The target is the phage head closure protein from Peptostreptococcus.

Target sequence: MKPNKKTSEELNSGLLEYGVKKTVRDEKKAVIGNRFVRLGFLKYKIKYFKHEDFTNYFGLETRVDLKIKVYKVKDLKMTQLIRIDNAYFDIVKMDDDLTGRFTYLYLQKRGGLDD

Starting minibinder: SVYALLIRNYLEEYKEMKKMFKKKMPKFSKKQQKEIKKLLKELKKELEKLLKAGAKPEDHYKALRKYYKKIMKVAQ

In silico complex, binder last:
């Protein structure tokens, strides 16, 4: 019986952090800023848009700056933020791949944690 | 840097768009082919200007989206 010959689909574009934004308040409970609370790390692979993606995303109002592939993890949610090299991204869509072992993330770059 | 990453990603997406329309080119009329080629050249020039100007990734996205829509109108 041959071993599985699939070259590992290396998630080799880099390492991201995923987590939540928490408000920072002073002693009078006035908002003074925000901080990123990391929940975990994921290796990712950049995926370029296919023809279907052009139709879906260039025809929509929502900008997608980056499409990436990561391993599926249970605690990753659309409401969270992605950090890559101290830049923050919103998750505008999450799709599992056909195998259910991976998730595609469609990301939009933020200016920062404030706003 | 993430800035450079996003710009390179959009330039690769231009290449993918160009490949897509080149593959479909024989199915278009001569008039459509001429206009689509013109629009792809205009897009390339606009992306080159944005790169030289140090424009934001958002500007690259907007240019790609604008020209994709223009080309799709011609391709109908």
């Amino acid at each position: 019986m041959k071993p599985n010959k699939k070259t590992s689909e290396e998630l080799n574009s880099g390492l991201l952090e995923y987590g939540v934004k928490k408000t920072v308040r002073d002693e009078k409970k006035a908002v003074i800023g925000n901080r990123f609370v990391r929940l975990g790390f994921l290796k990712y692979k950049i995926k370029y848009f296919k023809h279907e993606d052009f139709t879906n995303y260039f025809g929509l109002e929502t900008r997608v700056d980056l499409k990436i592939k990561v391993y599926k993890v249970k605690d990753l949610k659309m409401t969270q933020l992605i950090r890559i090299d101290n830049a923050y991204f919103d998750i505008v869509k999450m799709d599992d791949d056909l195998t259910g072992r991976f998730t595609y993330l469609y990301l939009q770059k933020r200016g920062g944690l404030d706003d | 840097s993430v800035y450079a990453l996003l710009i390179r990603n959009y330039l690769e997406e231009y290449k993918e768009m160009k490949k897509m329309f080149k593959k479909k080119m024989p199915k278009f009329s001569k008039k459509q082919q001429k206009e689509i080629k013109k629009l792809l050249k205009e897009l390339k020039k606009e992306l080159e200007k944005l790169l030289k100007a140090g424009a934001k990734p958002e500007d690259h996205y907007k240019a790609l989206r604008k020209y994709y829509k223009k080309i799709m109108k011609v391709a109908q």

All structures and binding effects here are model predictions, so experiments could show something different.

## Variant 1: V2L/M17Q

With V2L/M17Q, the modelled interface deteriorates sharply. In the starting binder, V2 sits against the target's I84, D85, A87, F89 and K109, while M17, further along helix 1, meets the target's F54 and F58. Glutamine may be too polar for those rings, but the variant has no reliable pose, and neither swap can be singled out. The start remains the working design.

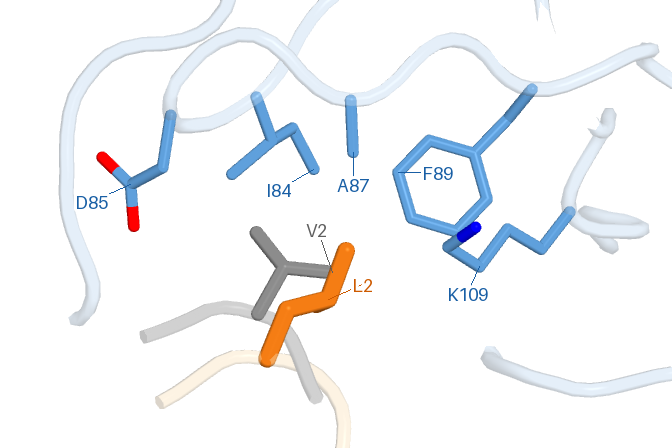
V2L near target I84, A87 and F89, with the old side chain gray, the new one orange and target residues blue. Dashes in these pictures mark polar contacts in a single prediction; some don't hold up in repeat predictions, and the text doesn't count them.

## Variant 2: E16Y/Y61N

E16Y/Y61N is predicted to be damaging. Binder E16 rests on target F54, and Y61 in helix 3 lies against target F58 and R63 while hydrogen bonding to the backbone of Y57. Asparagine probably cannot span that distance, though the variant's placement is too uncertain to tell.

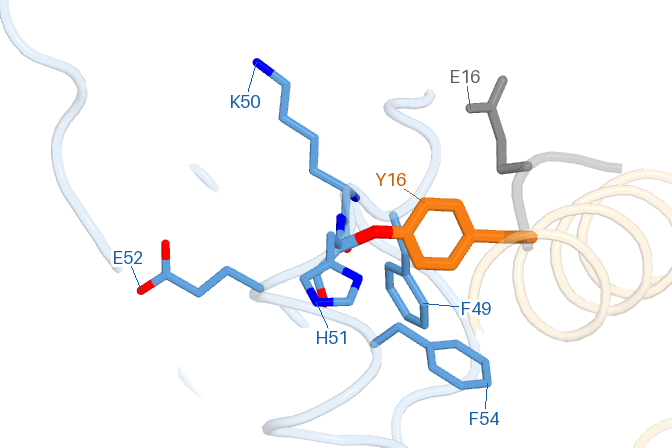
E16Y with target F49, H51 and F54.

## Variant 3: V2M/R65Y

The modelled interface deteriorates with V2M/R65Y. Binder R65 normally touches target F58, hydrogen bonds to the F58 and L60 backbone, and forms a salt bridge with target E61. Tyrosine lacks the charge, and methionine may crowd the valine's site, but no dependable pose is available to check either idea.

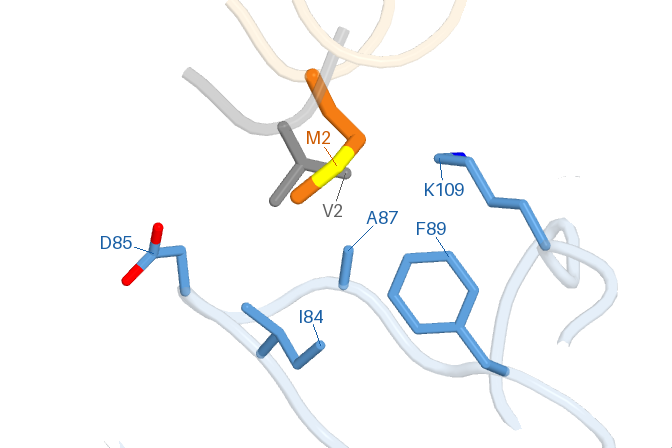
V2M with target I84, A87 and F89.

## Variant 4: Y10P/Y61N

Y10P/Y61N is predicted to be severely damaging. Binder Y10 hydrogen bonds to target D65 and the backbone of V64. Proline can make neither bond and tends to disrupt helices, which could compound the loss of the binder's Y61 ring. The variant cannot be placed with confidence.

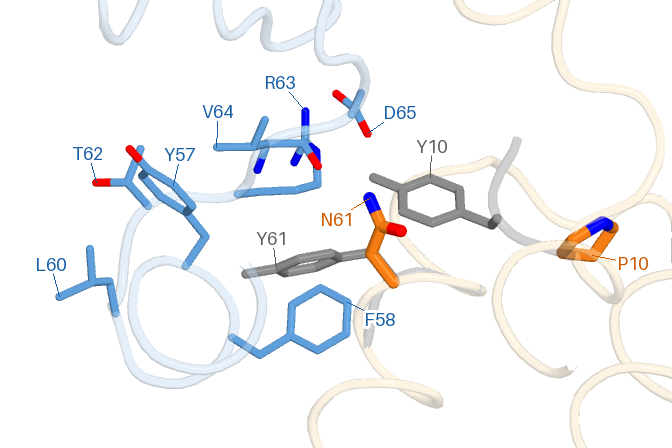
Y10P/Y61N laid onto the earlier pose, near target F58, R63, V64 and D65.

## Variant 5: M17Y/E58W

After M17Y/E58W, the modelled interface deteriorates badly. Binder M17 contacts target F54 and F58, whereas binder E58 only grazes target R63. A rigid ring may fit the phenylalanines less well than flexible methionine, although the pose is unresolved and the tryptophan could also contribute.

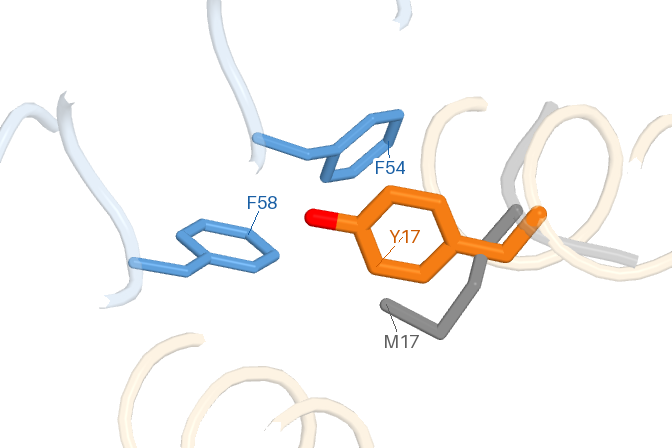
M17Y laid onto the earlier pose, beside target F54 and F58.

## Variant 6: Y10Q/E13A

Y10Q/E13A is predicted to be advantageous and becomes the working design. Binder Q10 trades the tyrosine's contacts with target V64 and D65 for a hydrogen bond to Y57. A13 also touches target Y57, where E13 lay against F49. Elsewhere, binder R8 and E16 gain hydrogen bonds to target Y48 and the H51 backbone, respectively, while binder Y68 loses its bond to T55. Removing a charge from aromatic surroundings may help, but the two swaps share the credit.

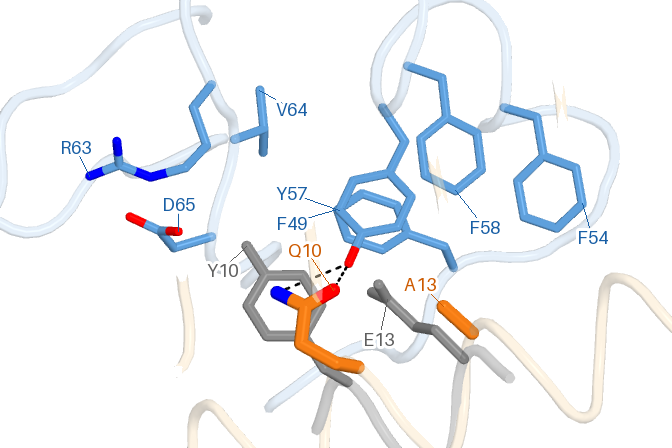
Y10Q/E13A with target F49, Y57, V64 and D65.

## Variant 7: L64I/Y68F

L64I/Y68F is predicted to be tolerated, with no clear gain, and is not kept. Binder I64 still meets target F58, and F68 covers target F54 and F58 as the tyrosine does. This suggests that the ring at position 68 matters more than its hydroxyl.

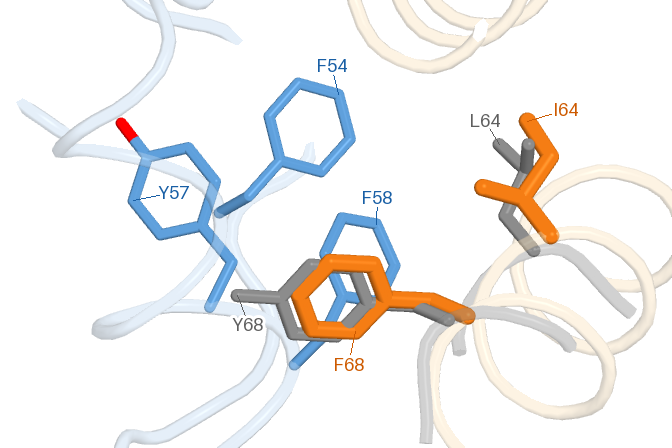
L64I/Y68F with target F54, Y57 and F58.

## Variant 8: A13N

With A13N alone, the modelled interface improves greatly, and the swap is carried forward. Where alanine touched target Y57, asparagine lies against target F49 and hydrogen bonds to its backbone. Binder Q10, Y61 and R65 also gain bonds to the target backbone at D65, V64 and L60, respectively, although some contacts go, including binder R8's bond to Y48. A short, neutral amide suits exposed backbone, and here it seems to help seat both helices.

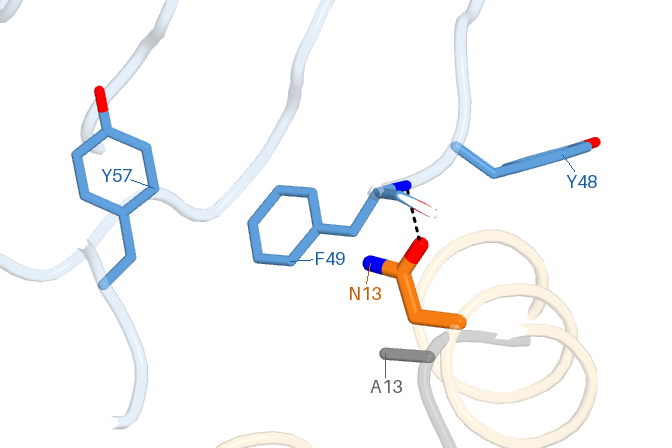
A13N with target Y48, F49 and Y57.

## Variant 9: L6R/M17G

L6R/M17G is predicted to be highly damaging. Binder L6 sits against target D65, L66 and K109. Arginine gains a salt bridge to D65 but leaves L66 and approaches the target's positively charged R63. Glycine at 17 gives up the packing against target F54 and F58 and may also loosen helix 1.

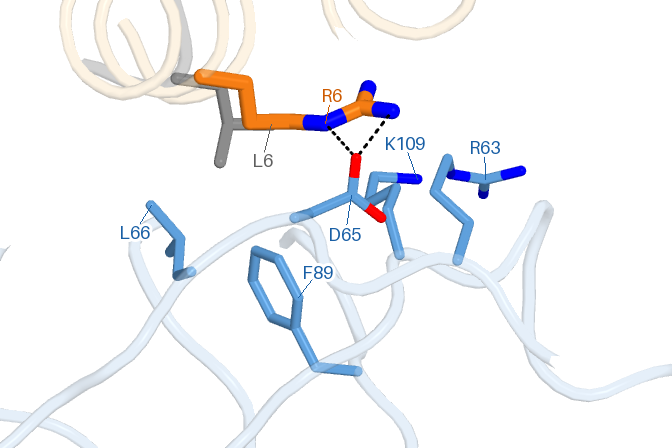
L6R with target R63, D65, L66 and K109.

## Variant 10: E12R/Y61H

The modelled interface deteriorates steeply with E12R/Y61H. Binder R12 keeps the contact with target Y48. H61 still meets target F58 and R63 but loses both the packing and the backbone hydrogen bond at V64, perhaps because histidine is shorter than tyrosine. Binder M17 also comes away from target F58.

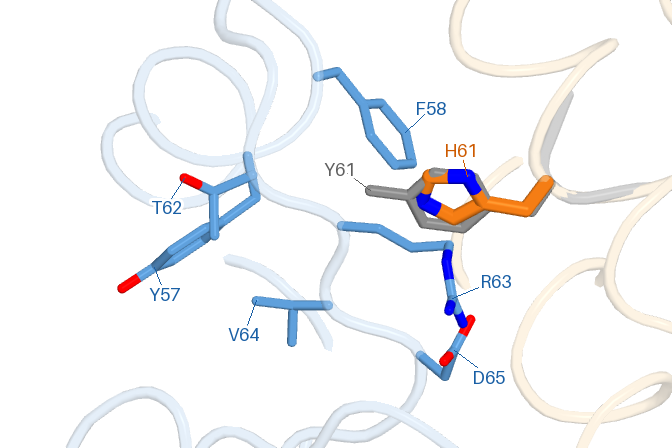
Y61H with target F58, R63 and V64.

## Variant 11: L6F/E12L

L6F/E12L is predicted to be very damaging. Binder F6 reaches target F89 but leaves D65, and L12 hardly reaches target Y48. Binder M17 loses target F58, and Y61 loses its bond to the V64 backbone, so the pair may shift how the whole binder sits.

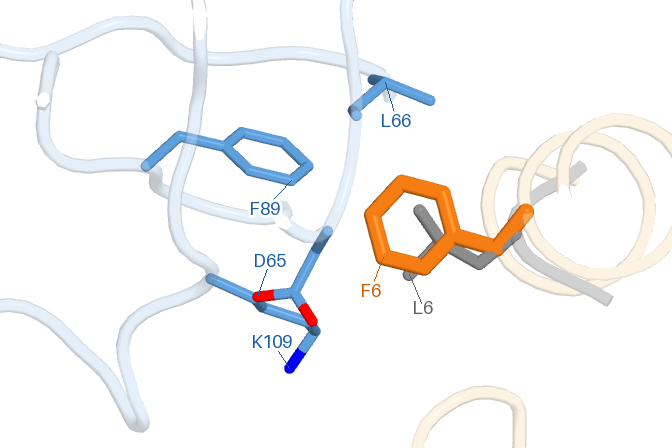
L6F with target D65, L66, F89 and K109.

## Variant 12: Y61F/R65K

Under Y61F/R65K, the modelled interface deteriorates markedly. Without the hydroxyl, binder F61 cannot hydrogen bond to the target's V64 backbone. K65 keeps the bond to target L60 and gains a salt bridge with E61, but drops the bond to the F58 backbone. Both swaps look conservative, yet each removes a backbone hydrogen bond, which plausibly explains the cost.

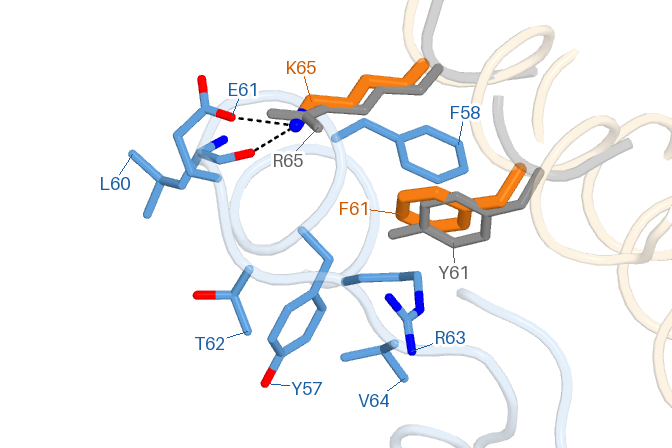
Y61F/R65K with target F58, L60, E61 and V64.

## Variant 13: L6M/E12K

L6M/E12K is predicted to be strongly damaging. Binder M6 retains leucine's partners and adds target F89, while K12 stays on target Y48, so the local contacts do not explain the result. One possible factor is binder N9, whose hydrogen bond moves from the target's D65 backbone to that of K47.

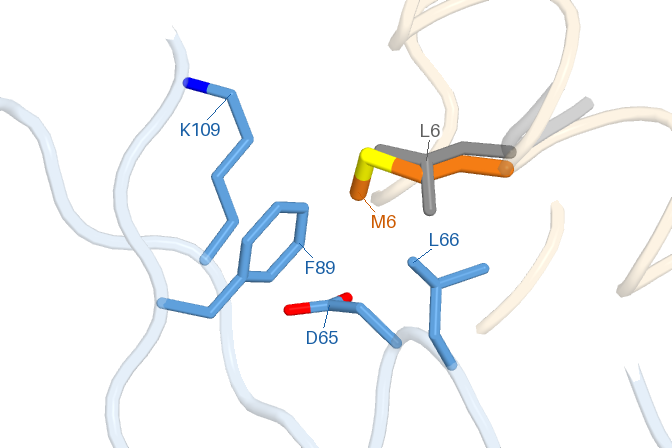
L6M with target D65, L66, F89 and K109.

## Variant 14: E16W/Y68W

With E16W/Y68W, the modelled interface deteriorates severely. Binder W16 keeps target F54 and spreads onto Y48, F49 and K50, with a hydrogen bond to the F49 backbone. W68 adds target T55, while binder L5 loses L66. The contacts offer no clear cause, and they show that touching more of the target need not help.

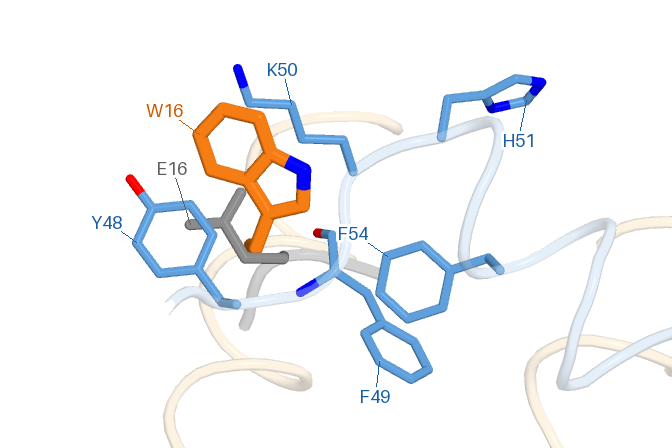
E16W with target Y48, F49, K50 and F54.

## Variant 15: Y68E

Y68E is predicted to be heavily damaging. Binder Y68 covers target F54 and F58, and with glutamate there the complex has no reliable pose. Since the variant carrying F68 is tolerated, the likely problem is exchanging a well-sized ring for a charge against a hydrophobic surface.

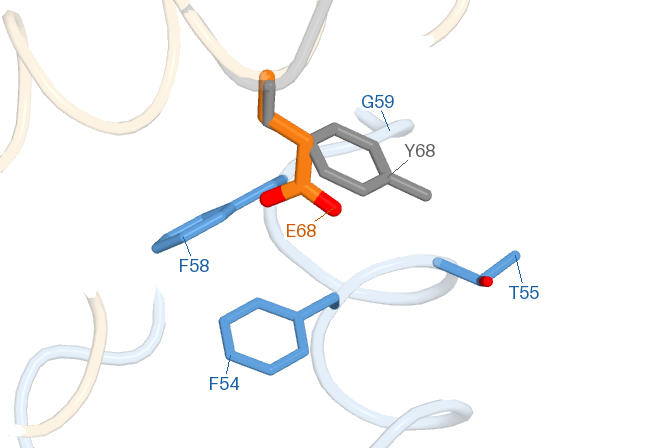
Y68E laid onto the earlier pose, near target F54, T55 and F58.

## Variant 16: Y3D/K24M

The modelled interface improves with Y3D/K24M, and both swaps join the working design. Binder K24 only brushes target H51, whereas methionine settles against the ring. Position 3 makes no consistent target contact before or after. The new packing is the more visible explanation, but neither swap is tested alone.

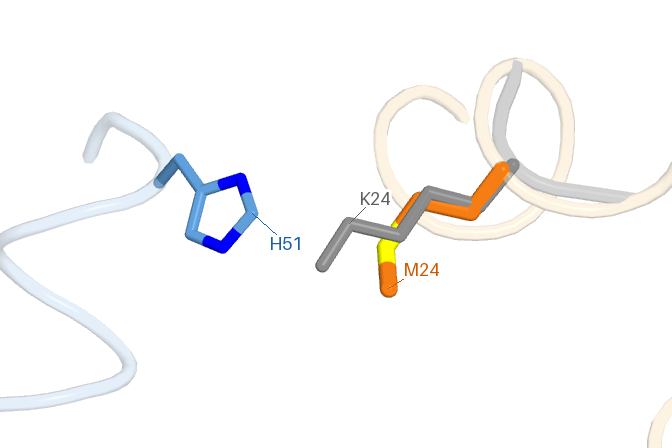
K24M with target H51.

## Variant 17: L6K

L6K is predicted to be seriously damaging. The lysine still touches target D65 and L66 and forms a salt bridge with D65, but its charge sits close to target K109. Binder Q10 loses its bond to the D65 backbone, and binder L5 and N9 lose packing on L66 and Y48. Repulsion and these losses apparently outweigh the gains, which include a salt bridge from binder D3 to K109.

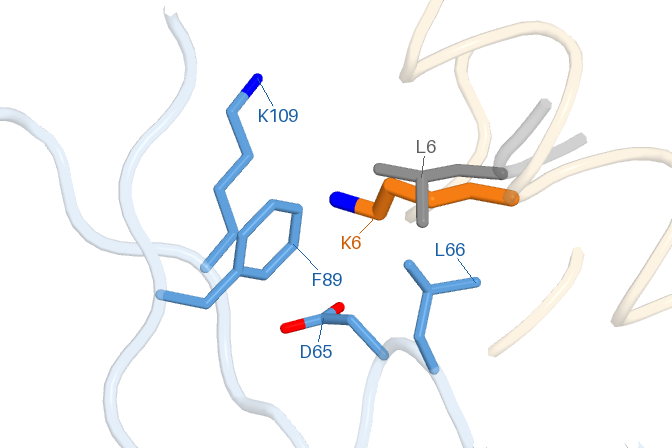
L6K with target D65, L66 and K109.

## Variant 18: S1T/K69R

S1T/K69R leaves the modelled interface about as good as before, so the working design stays. Either residue at binder position 1 only skims target D85. R69 gains a salt bridge to target E61 and hydrogen bonds to the F58 and L60 backbone, just as binder R65 loses those same backbone bonds. One arginine appears simply to stand in for the other.

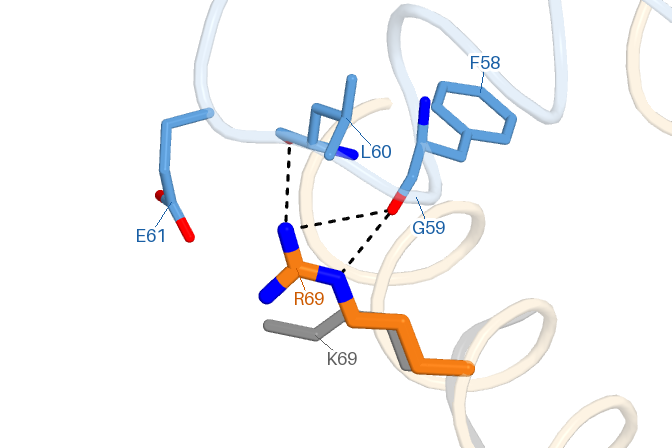
K69R with target F58, L60 and E61.

## Variant 19: N13Y

With N13Y, the modelled interface deteriorates greatly. Tyrosine lies against target Y48 and F49 but lacks asparagine's bond to the F49 backbone. Binder N9 loses target Y48, and Q10 loses its bond to the D65 backbone, suggesting that the large ring disturbs its neighbours.

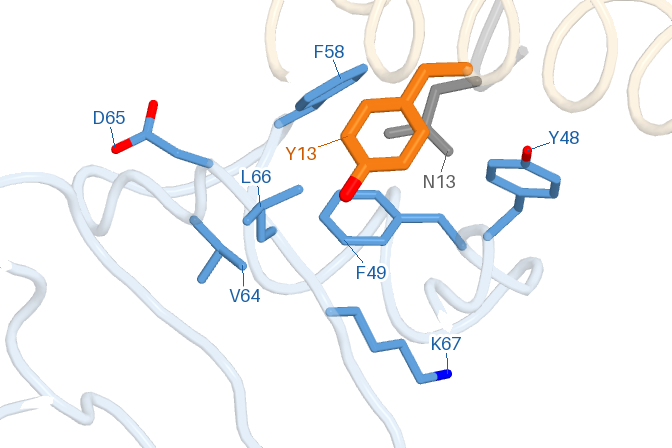
N13Y with target Y48, F49 and D65.

## What the target wants

The best design is variant 16, which carries Y3D/Y10Q/E13N/K24M relative to the start. Its modelled interface is much improved and confidently placed.

Final sequence: SVDALLIRNQLENYKEMKKMFKKMMPKFSKKQQKEIKKLLKELKKELEKLLKAGAKPEDHYKALRKYYKKIMKVAQ

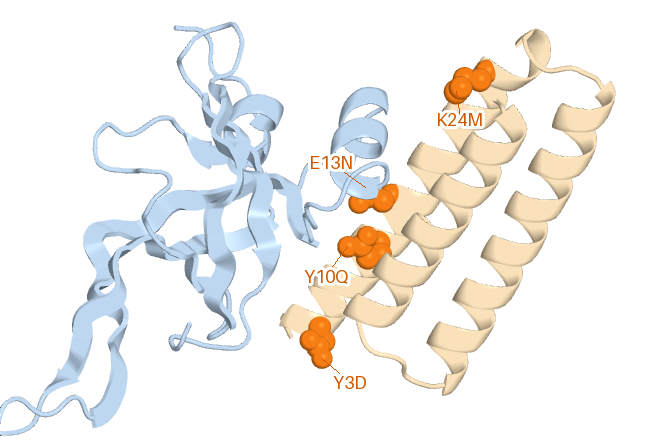
The final complex, with the target pale blue, the binder pale orange and side chains that differ from the start as orange spheres.

The predictions favor a binder that covers the target's F54 and F58 with nonpolar side chains, here M17, M20, L64 and a single aromatic ring at 68. Along helix 1, M24 extends the packing to target H51. Near the other end, V2 meets target I84 and A87, and L5 and L6 meet L66.

They also favor polar groups of the right length to reach the target's backbone: binder N9 and Q10 to D65, N13 to F49, Y61 to V64, and an arginine to F58 and L60. The evidence is clearest for asparagine at 13, which does far better than either alanine or tyrosine.

Single swaps argue against lysine at binder position 6, glutamate at 68 and a bulky ring at 13. Paired swaps suggest, less directly, keeping V2, E12, E16, M17 and Y61. Extra bulk or a new salt bridge is not expected to strengthen binding when it costs a backbone hydrogen bond.